Side-chain substitutions in a minibinder against 5-hydroxyisourate hydrolase

The target is a bacterial 5-hydroxyisourate hydrolase, an enzyme of uric acid breakdown. The site addressed here combines strands, which expose hydrophobic side chains, with loops that offer hydrogen-bonding groups and positive charges.

Target sequence: MRRTTRSFLLVLVGSIGVWEAAGHSAESEGKPVATSQLSTHVLNTTTGKPAAGVLVVLHRQAGQDWDELKRAETDGRGRVSDLSVPEKALPAGTYRFVFETGKYFESQGTSTFFPRVEIIFVIEKTDEHYHVPLLISPYGYSTYRGS

Starting binder, 93 residues: SEEEEREILKDGIRKLIGMVDAIENYDVDDILAVLRYFKANGRAKFGGVDTSDVAKALSSIIKDAEELKKKEPGKVVKERILERLKSYLKELD

Predicted complex (target, then binder):
Amino acid sequence: MRRTTRSFLLVLVGSIGVWEAAGHSAESEGKPVATSQLSTHVLNTTTGKPAAGVLVVLHRQAGQDWDELKRAETDGRGRVSDLSVPEKALPAGTYRFVFETGKYFESQGTSTFFPRVEIIFVIEKTDEHYHVPLLISPYGYSTYRGS
Amino acid sequence: SEEEEREILKDGIRKLIGMVDAIENYDVDDILAVLRYFKANGRAKFGGVDTSDVAKALSSIIKDAEELKKKEPGKVVKERILERLKSYLKELD
Repeated sequence: MRRTTRSFLLVLVGSIGVWEAAGHSAESEGKPVATSQLSTHVLNTTTGKPAAGVLVVLHRQAGQDWDELKRAETDGRGRVSDLSVPEKALPAGTYRFVFETGKYFESQGTSTFFPRVEIIFVIEKTDEHYHVPLLISPYGYSTYRGS
Repeated sequence: SEEEEREILKDGIRKLIGMVDAIENYDVDDILAVLRYFKANGRAKFGGVDTSDVAKALSSIIKDAEELKKKEPGKVVKERILERLKSYLKELD
């Protein structure tokens, strides 16, 4: 991960005159790639706002069971960007996010059909970023793999 | 009434604008997913009123954004989507 960061810096420095004409918009696209392999974003489609304070629990499949790896709450923008160990990648395998959306809606004074939402996904390439967001409402949800 | 339906559609578009605005420039795929979700679930997301025209507008915006994404950074794509949504909202006035 740190060698990737240095490579980007060398490219920027080494092409001062030429790169300046072509590269300014690329800098606004930068993600915090060095410390995050897995992220999510929770949006409340009923209110039209990010869903802050949603507890998200990450598990890895272990035989017939699930090992909890990490838990975090969504921030004021509905995000949890650092769900991996900074010093090493999550290994290839089957993972599960558990979103405690029932408790979230309860705190909003709203009934929901879903006590929680569980999303099972596969990590195959350990050098990729996996963004697995959730769109929620009291009686529906949608997930997808972003970028 | 048409006035009531128009206000309901405008409210849904305002919510959509807010959601898109809250998504980071580098997450254009999340923005597109939100647009597709509102298009696919128009009846629920726009208060049960007829969403035929909204669906056409969202389809056009999504198609434009998908083409723009091939050649422009996410900031430009997001700004175009917001511009198009705000323009559509004004058309409903």

All structures and all shifts in binding described here come from computation, and none has been checked by experiment.

The binder's first helix sets Lys15, Met19 and Ala22 against the target segment from Leu43 to Pro50. In the loop that follows, Glu24 and Asp27 pair with target Arg77 and Arg79. The second helix reaches target Thr45, Leu135, Tyr144 and their neighbours. Each mutant is compared with the template, meaning the best design so far, which at first is the starting binder.

Lys15Asn is expected to hurt binding. In the template, this first-helix lysine donates a hydrogen bond to the backbone of target Thr46, whereas the mutant cannot be placed on the target with confidence. Asparagine can also donate hydrogen bonds, but it may be too short to make this one.

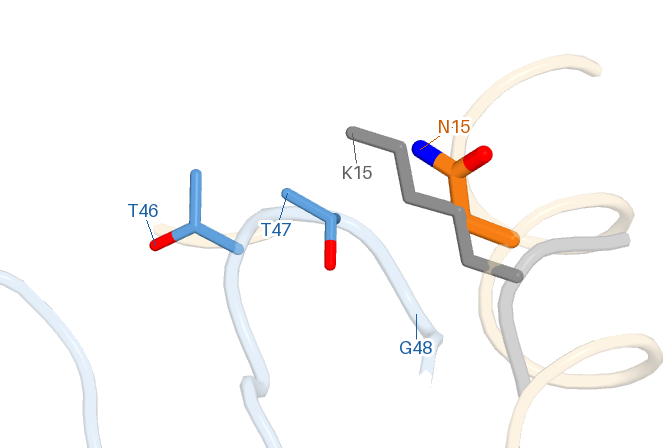
Lys15Asn beside target Thr46, Thr47 and Gly48, with the old side chain in gray, the new one in orange and the target's residues in blue. Dashes in these pictures mark polar contacts in a single prediction; the text goes by what most predictions agree on, which may be fewer bonds.

Lys15Ser, at the same position, is expected to hurt a great deal. Serine has much less reach toward the target's Thr46 backbone than lysine, and again no reliable binding arrangement emerges. A polar group alone is apparently no replacement in this template.

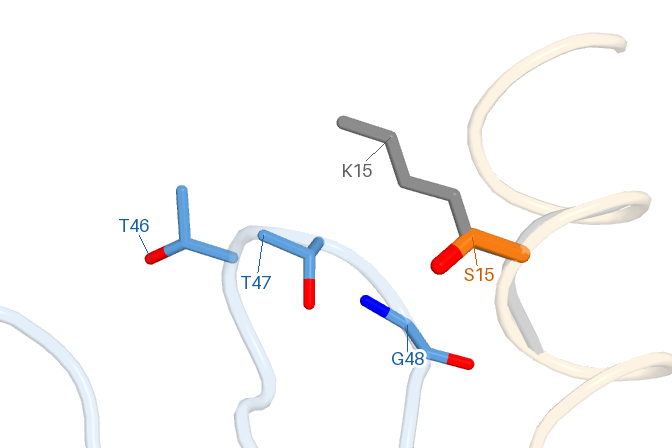
Lys15Ser laid onto the template's pose, near target Thr46, Thr47 and Gly48.

In the second helix, Tyr37Arg is expected to hurt severely. The tyrosine rests against target Thr45, Leu135 and Ser142, and with arginine the complex becomes uncertain. A flexible, charged side chain is probably a poor substitute for a flat ring on this partly hydrophobic surface.

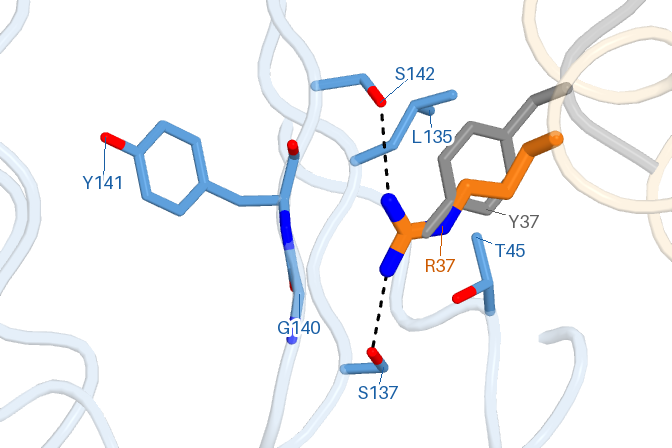
Tyr37Arg with target residues including Thr45, Leu135 and Ser142.

Glu24Gln and Asp30Glu together are expected to leave binding about the same. In the binder's loop, Gln24 gives up the salt bridge to target Arg77 and lies against Arg79 instead. In the second helix, Asp30 hydrogen-bonds to target His131 and Tyr144; the longer Glu30 bonds to His41 and His131, touches Pro133 and Tyr144, and forms a salt bridge with Arg79. Gains and losses may cancel, and neither substitution is kept.

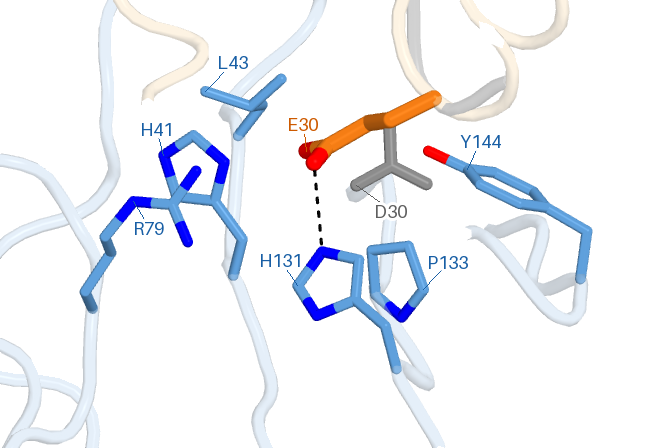
Asp30Glu, with the template laid onto the new pose, among target His41, Arg79, His131 and Tyr144.

Met19His is expected to hurt badly. From the first helix, methionine covers target Leu43, Thr45 and Gly48, while the histidine mutant has no dependable placement. The likely problem is a rigid, polar ring in a spot suited to a nonpolar chain.

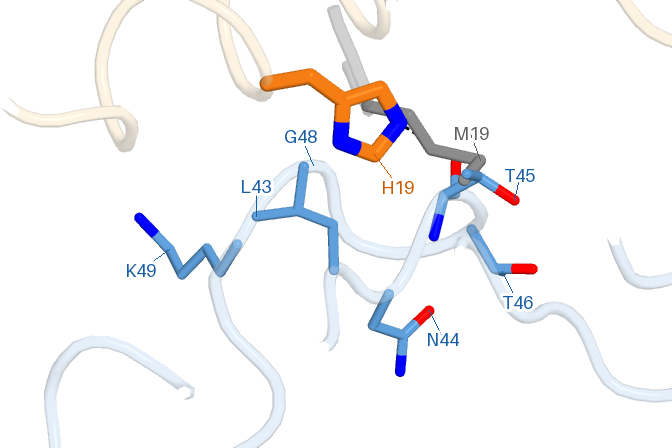
Met19His facing target Leu43, Thr45 and Gly48.

Lys15His is also expected to do substantial harm. The model no longer settles on a bound arrangement, so there is no evident replacement for lysine's bond to target Thr46. Along with asparagine and serine, histidine suggests that the starting interface depends on lysine's reach or charge.

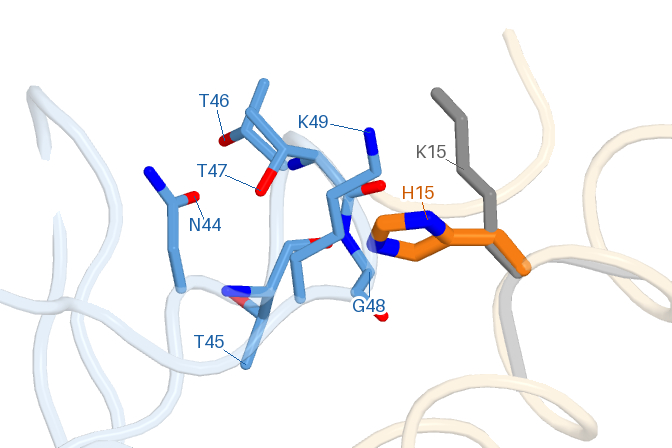
Lys15His laid onto the template's pose, along the target stretch from Asn44 to Lys49.

With Asp30Pro, binding is expected to suffer greatly. Proline cannot reproduce aspartate's hydrogen bonds to target His131 and Tyr144, and its ring restricts the backbone near the start of the second helix. Either could matter, but the modelled complex is too uncertain to tell.

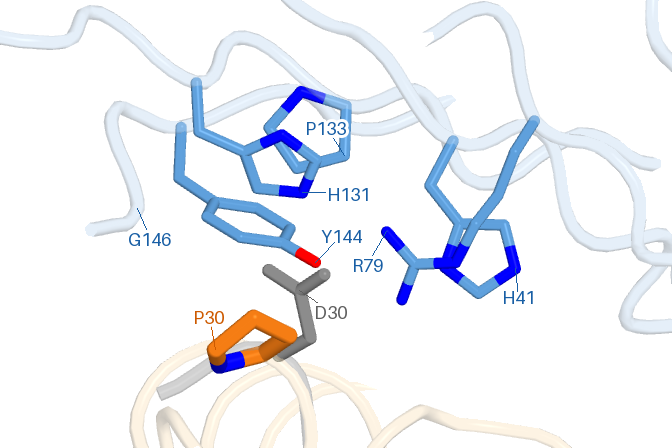
Asp30Pro laid onto the template's pose, near target His131, Pro133 and Tyr144.

The pair Ile23Met and Asp29Glu is expected to hurt. Methionine in the binder's loop contacts target Leu43 just as isoleucine does. In the second helix, Asp29 hydrogen-bonds to target Ser147, which Glu29 only grazes. That lost bond is a possible cause, though the effects of the two substitutions cannot be separated.

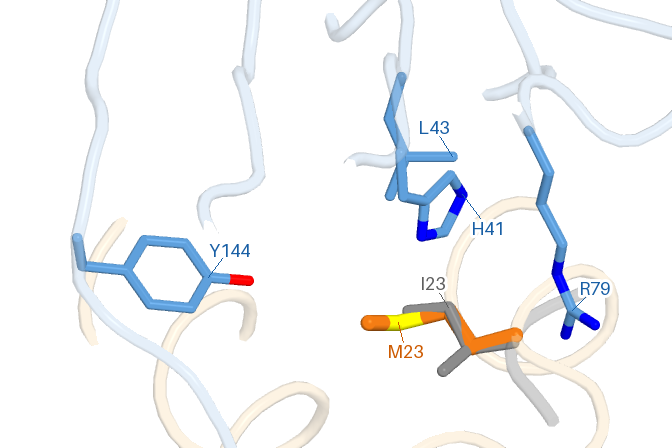
Ile23Met with target His41, Leu43, Arg79 and Tyr144.

Ala22Val is expected to make little difference. Both side chains sit against target Pro50 from the first helix, so valine's extra methyl groups seem to fit without finding a new partner. Alanine stays.

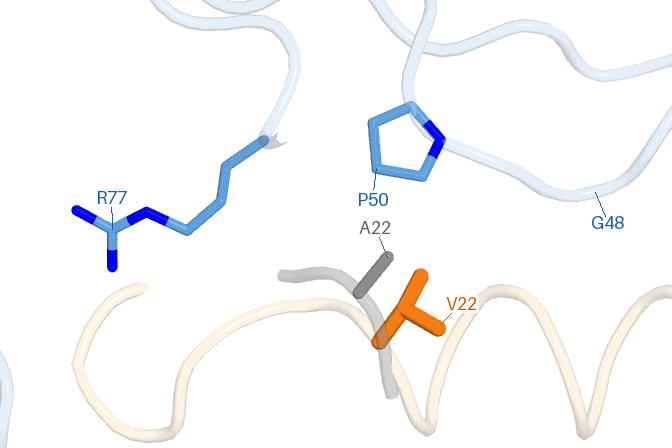
Ala22Val near target Gly48, Pro50 and Arg77.

Phe38Val is expected to hurt binding. The second-helix phenylalanine leans on target Thr45, and the mutant lacks a trustworthy placement. Valine is smaller and less favorable in a helix, and this template may be unable to absorb that loss.

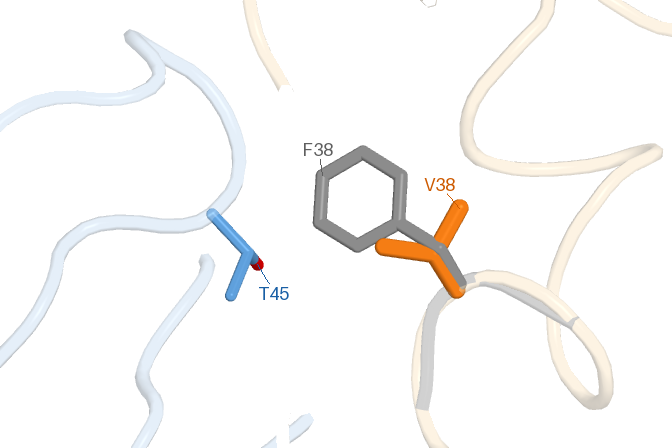
Phe38Val laid onto the template's pose, beside target Thr45.

Met19Leu is expected to help greatly. Leucine retains methionine's contacts with target Leu43, Thr45 and Gly48 and adds Lys49, while its backbone hydrogen-bonds to that of Gly48. Elsewhere, binder Lys15 now touches target Gly48, and binder Glu24 gains a salt bridge to target Arg79. Unlike histidine, leucine keeps the position nonpolar, and its compact, branched shape plausibly seats the helix more snugly. This mutant becomes the template.

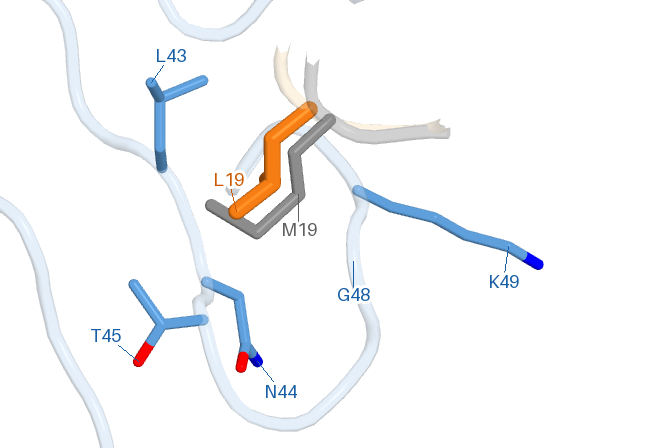
Met19Leu against target Leu43, Thr45, Gly48 and Lys49.

On this template, Tyr37Gly is expected to hurt severely. Glycine makes no lasting contact where the ring met the target around Leu135 and Ser142, and binder Glu24 also loses its hold on target Arg79. Glycine may loosen the helix, but since arginine also fares poorly, the missing ring is the simpler explanation.

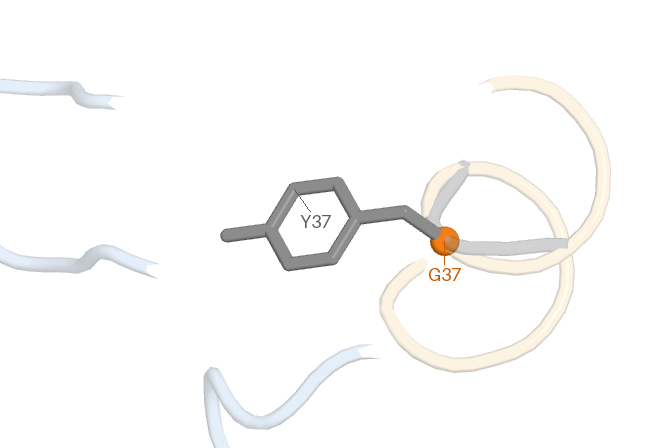
Tyr37Gly, with the template laid onto the new pose and no target residue close enough to draw.

Ala33Tyr is expected to help. From the second helix, alanine touches only target Tyr144. Tyrosine keeps that contact, extends to Leu135 and hydrogen-bonds to Ser142, although binder Tyr37 loses contact with target Thr45. The ring appears to fill space that alanine leaves open while bringing its hydroxyl to a polar partner. Tyr33 joins Leu19 in the template.

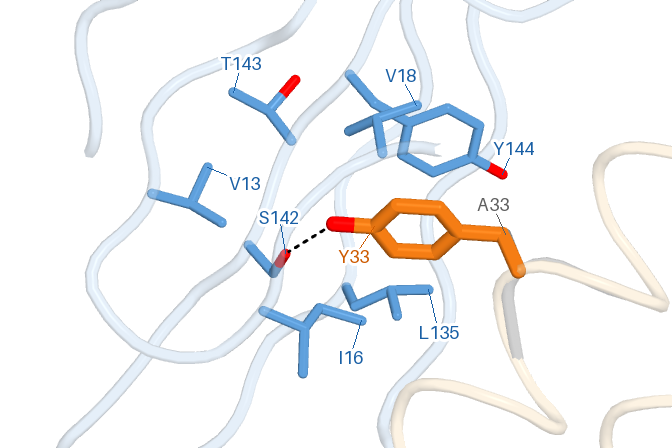
Ala33Tyr, with the template laid onto the new pose, near target Leu135, Ser142 and Tyr144.

Combining Lys15Thr with Phe38Val is expected to change binding very little. Lysine bonds to the target's Thr46 backbone and lies along Thr46 to Gly48, a stretch that threonine merely brushes. Val38 loses phenylalanine's contact with target Thr45, and the binder's Leu19 and Lys45 lose packing against target Lys49 and Thr45, respectively. These losses do not explain a neutral outcome. Since both positions are sensitive in the starting binder, Leu19 and Tyr33 may now supply enough support to make them less critical. The template keeps Lys15 and Phe38.

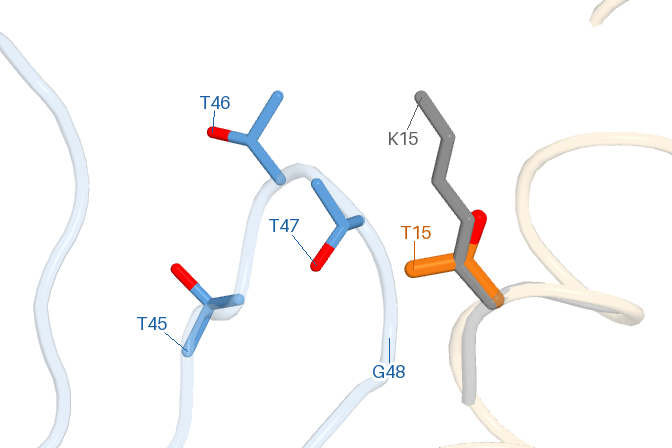
Lys15Thr, with the template laid onto the new pose, beside target Thr45 to Gly48.

Ile23Thr with Tyr33Phe is expected to hurt a great deal. Threonine only skims target His41 and Leu43, where isoleucine packs against the latter. Phenylalanine still meets target Leu135 and Tyr144 but has no hydroxyl for Ser142. The binder also shifts, losing the Leu19 backbone bond to target Gly48, a Tyr26 contact with target Pro32 and the Asp27 salt bridge to target Arg79. The hydroxyl may help fix the binder's position, but neither substitution is tested alone.

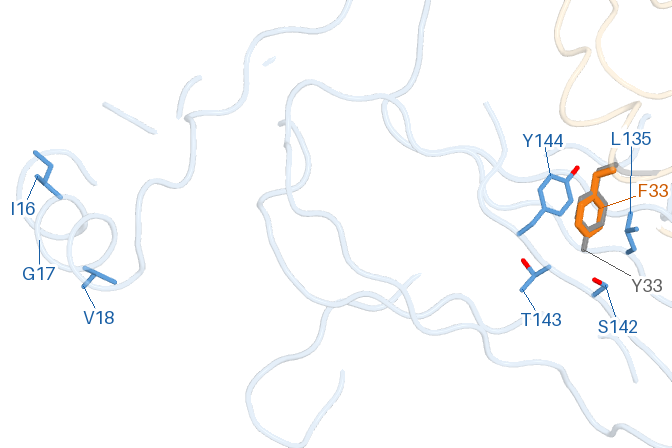
Tyr33Phe with target residues including Leu135, Ser142 and Tyr144.

Ile23His with Asp27Glu, both in the binder's loop, is expected to help. Histidine trades isoleucine's packing on target Leu43 for glancing contact with His41, Leu43 and Arg79, and glutamate preserves the salt bridge to Arg79. Nearby, binder Asp30 releases target His131 and gains hydrogen bonds to target Ser147, including its backbone, while binder Asp29 loses its bond to that serine. The benefit may come from this rearrangement and cannot be assigned to either substitution. Both are carried into the template.

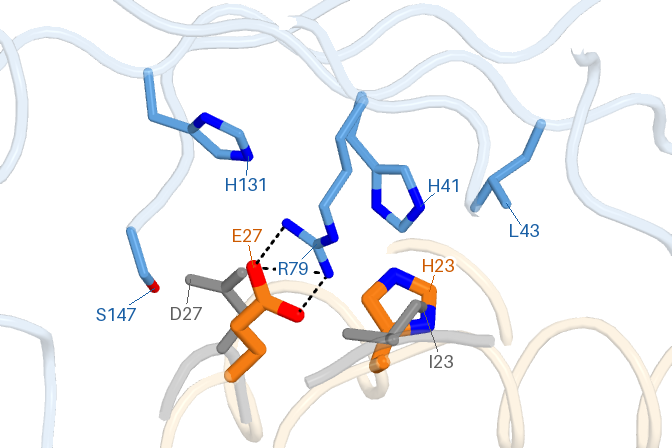
Ile23His and Asp27Glu with target His41, Leu43, Arg79, His131 and Ser147.

Val34Met is expected neither to help nor to hurt. The second-helix valine touches target Leu135, and methionine reaches Leu43 as well. The added contact may be offset by the cost of ordering a more flexible side chain. Valine is retained.

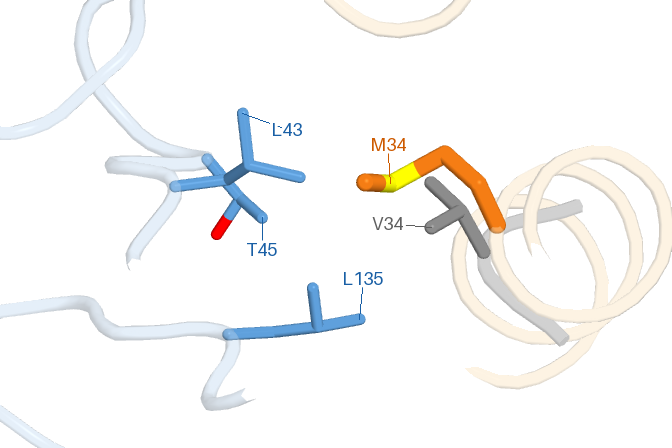
Val34Met near target Leu43, Thr45 and Leu135.

Together, Tyr26Leu and Asp30Met are expected to hurt. In the binder's loop, leucine fails to maintain tyrosine's contact with target Lys31. Met30 lies against target His131, Pro133, Tyr144 and Gly146 but forfeits aspartate's hydrogen bonds to Tyr144 and Ser147. Broader nonpolar contact apparently does not make up for what is lost at one or both positions, and the template stands.

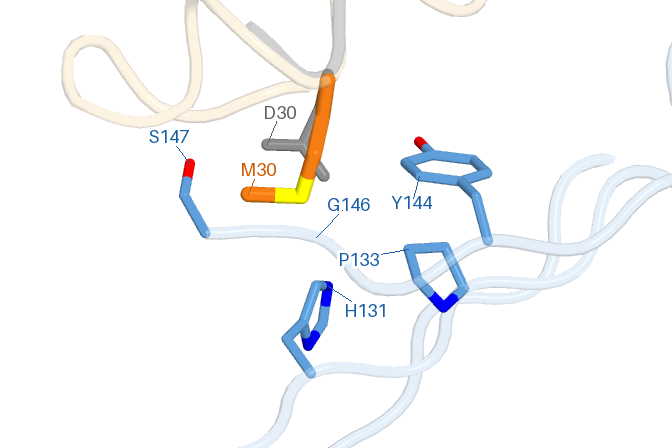
Asp30Met among target His131, Pro133, Tyr144, Gly146 and Ser147.

Asn25Asp is expected to leave binding essentially unchanged. Neither residue at this loop position makes a persistent contact with the target, so the new charge seems to have no partner. The substitution is not kept.

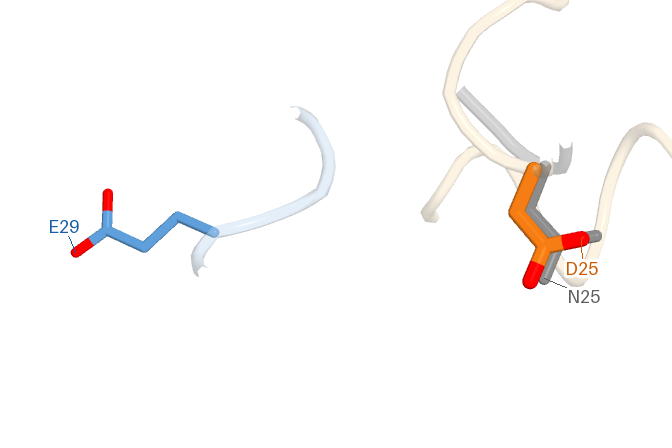
Asn25Asp with target Glu29.

The best design overall carries Met19Leu, Ile23His, Asp27Glu and Ala33Tyr, and it is predicted to bind far better than the starting binder, with a confidently modelled interface.

Final sequence: SEEEEREILKDGIRKLIGLVDAHENYEVDDILYVLRYFKANGRAKFGGVDTSDVAKALSSIIKDAEELKKKEPGKVVKERILERLKSYLKELD

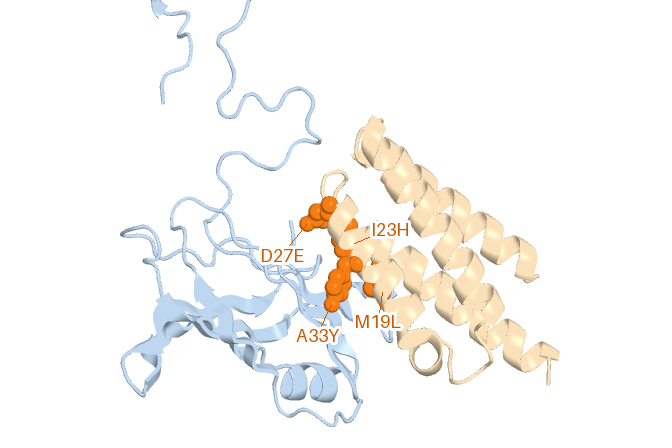
The whole final complex, with the target in pale blue, the binder in pale orange and the side chains that differ from the start as orange spheres.

Against this target, the predictions favor a binder anchored on two hydrophobic patches. One, around target Leu43 and Gly48, prefers leucine at binder position 19 over methionine or histidine. The other, around target Leu135, Ser142 and Tyr144, favors tyrosines at binder positions 33 and 37, with the hydroxyl of Tyr33 available to Ser142. Binder Lys15 and Phe38 add support at the target's Thr45 to Thr47 loop, though they appear to matter less once Leu19 and Tyr33 are present.

Around these anchors, the models favor acidic side chains at binder positions 24 and 27 for target Arg77 and Arg79, and a hydrogen-bonding carboxylate at position 30 near target Tyr144 and Ser147. Binder His23 and Glu27 are supported only as a pair. Extra bulk at positions 22 and 34, or a charge at 25, brings no predicted gain. The predictions argue most clearly against histidine at 19, proline at 30, arginine or glycine at 37, and shortening Lys15 while the rest of the interface offers little support.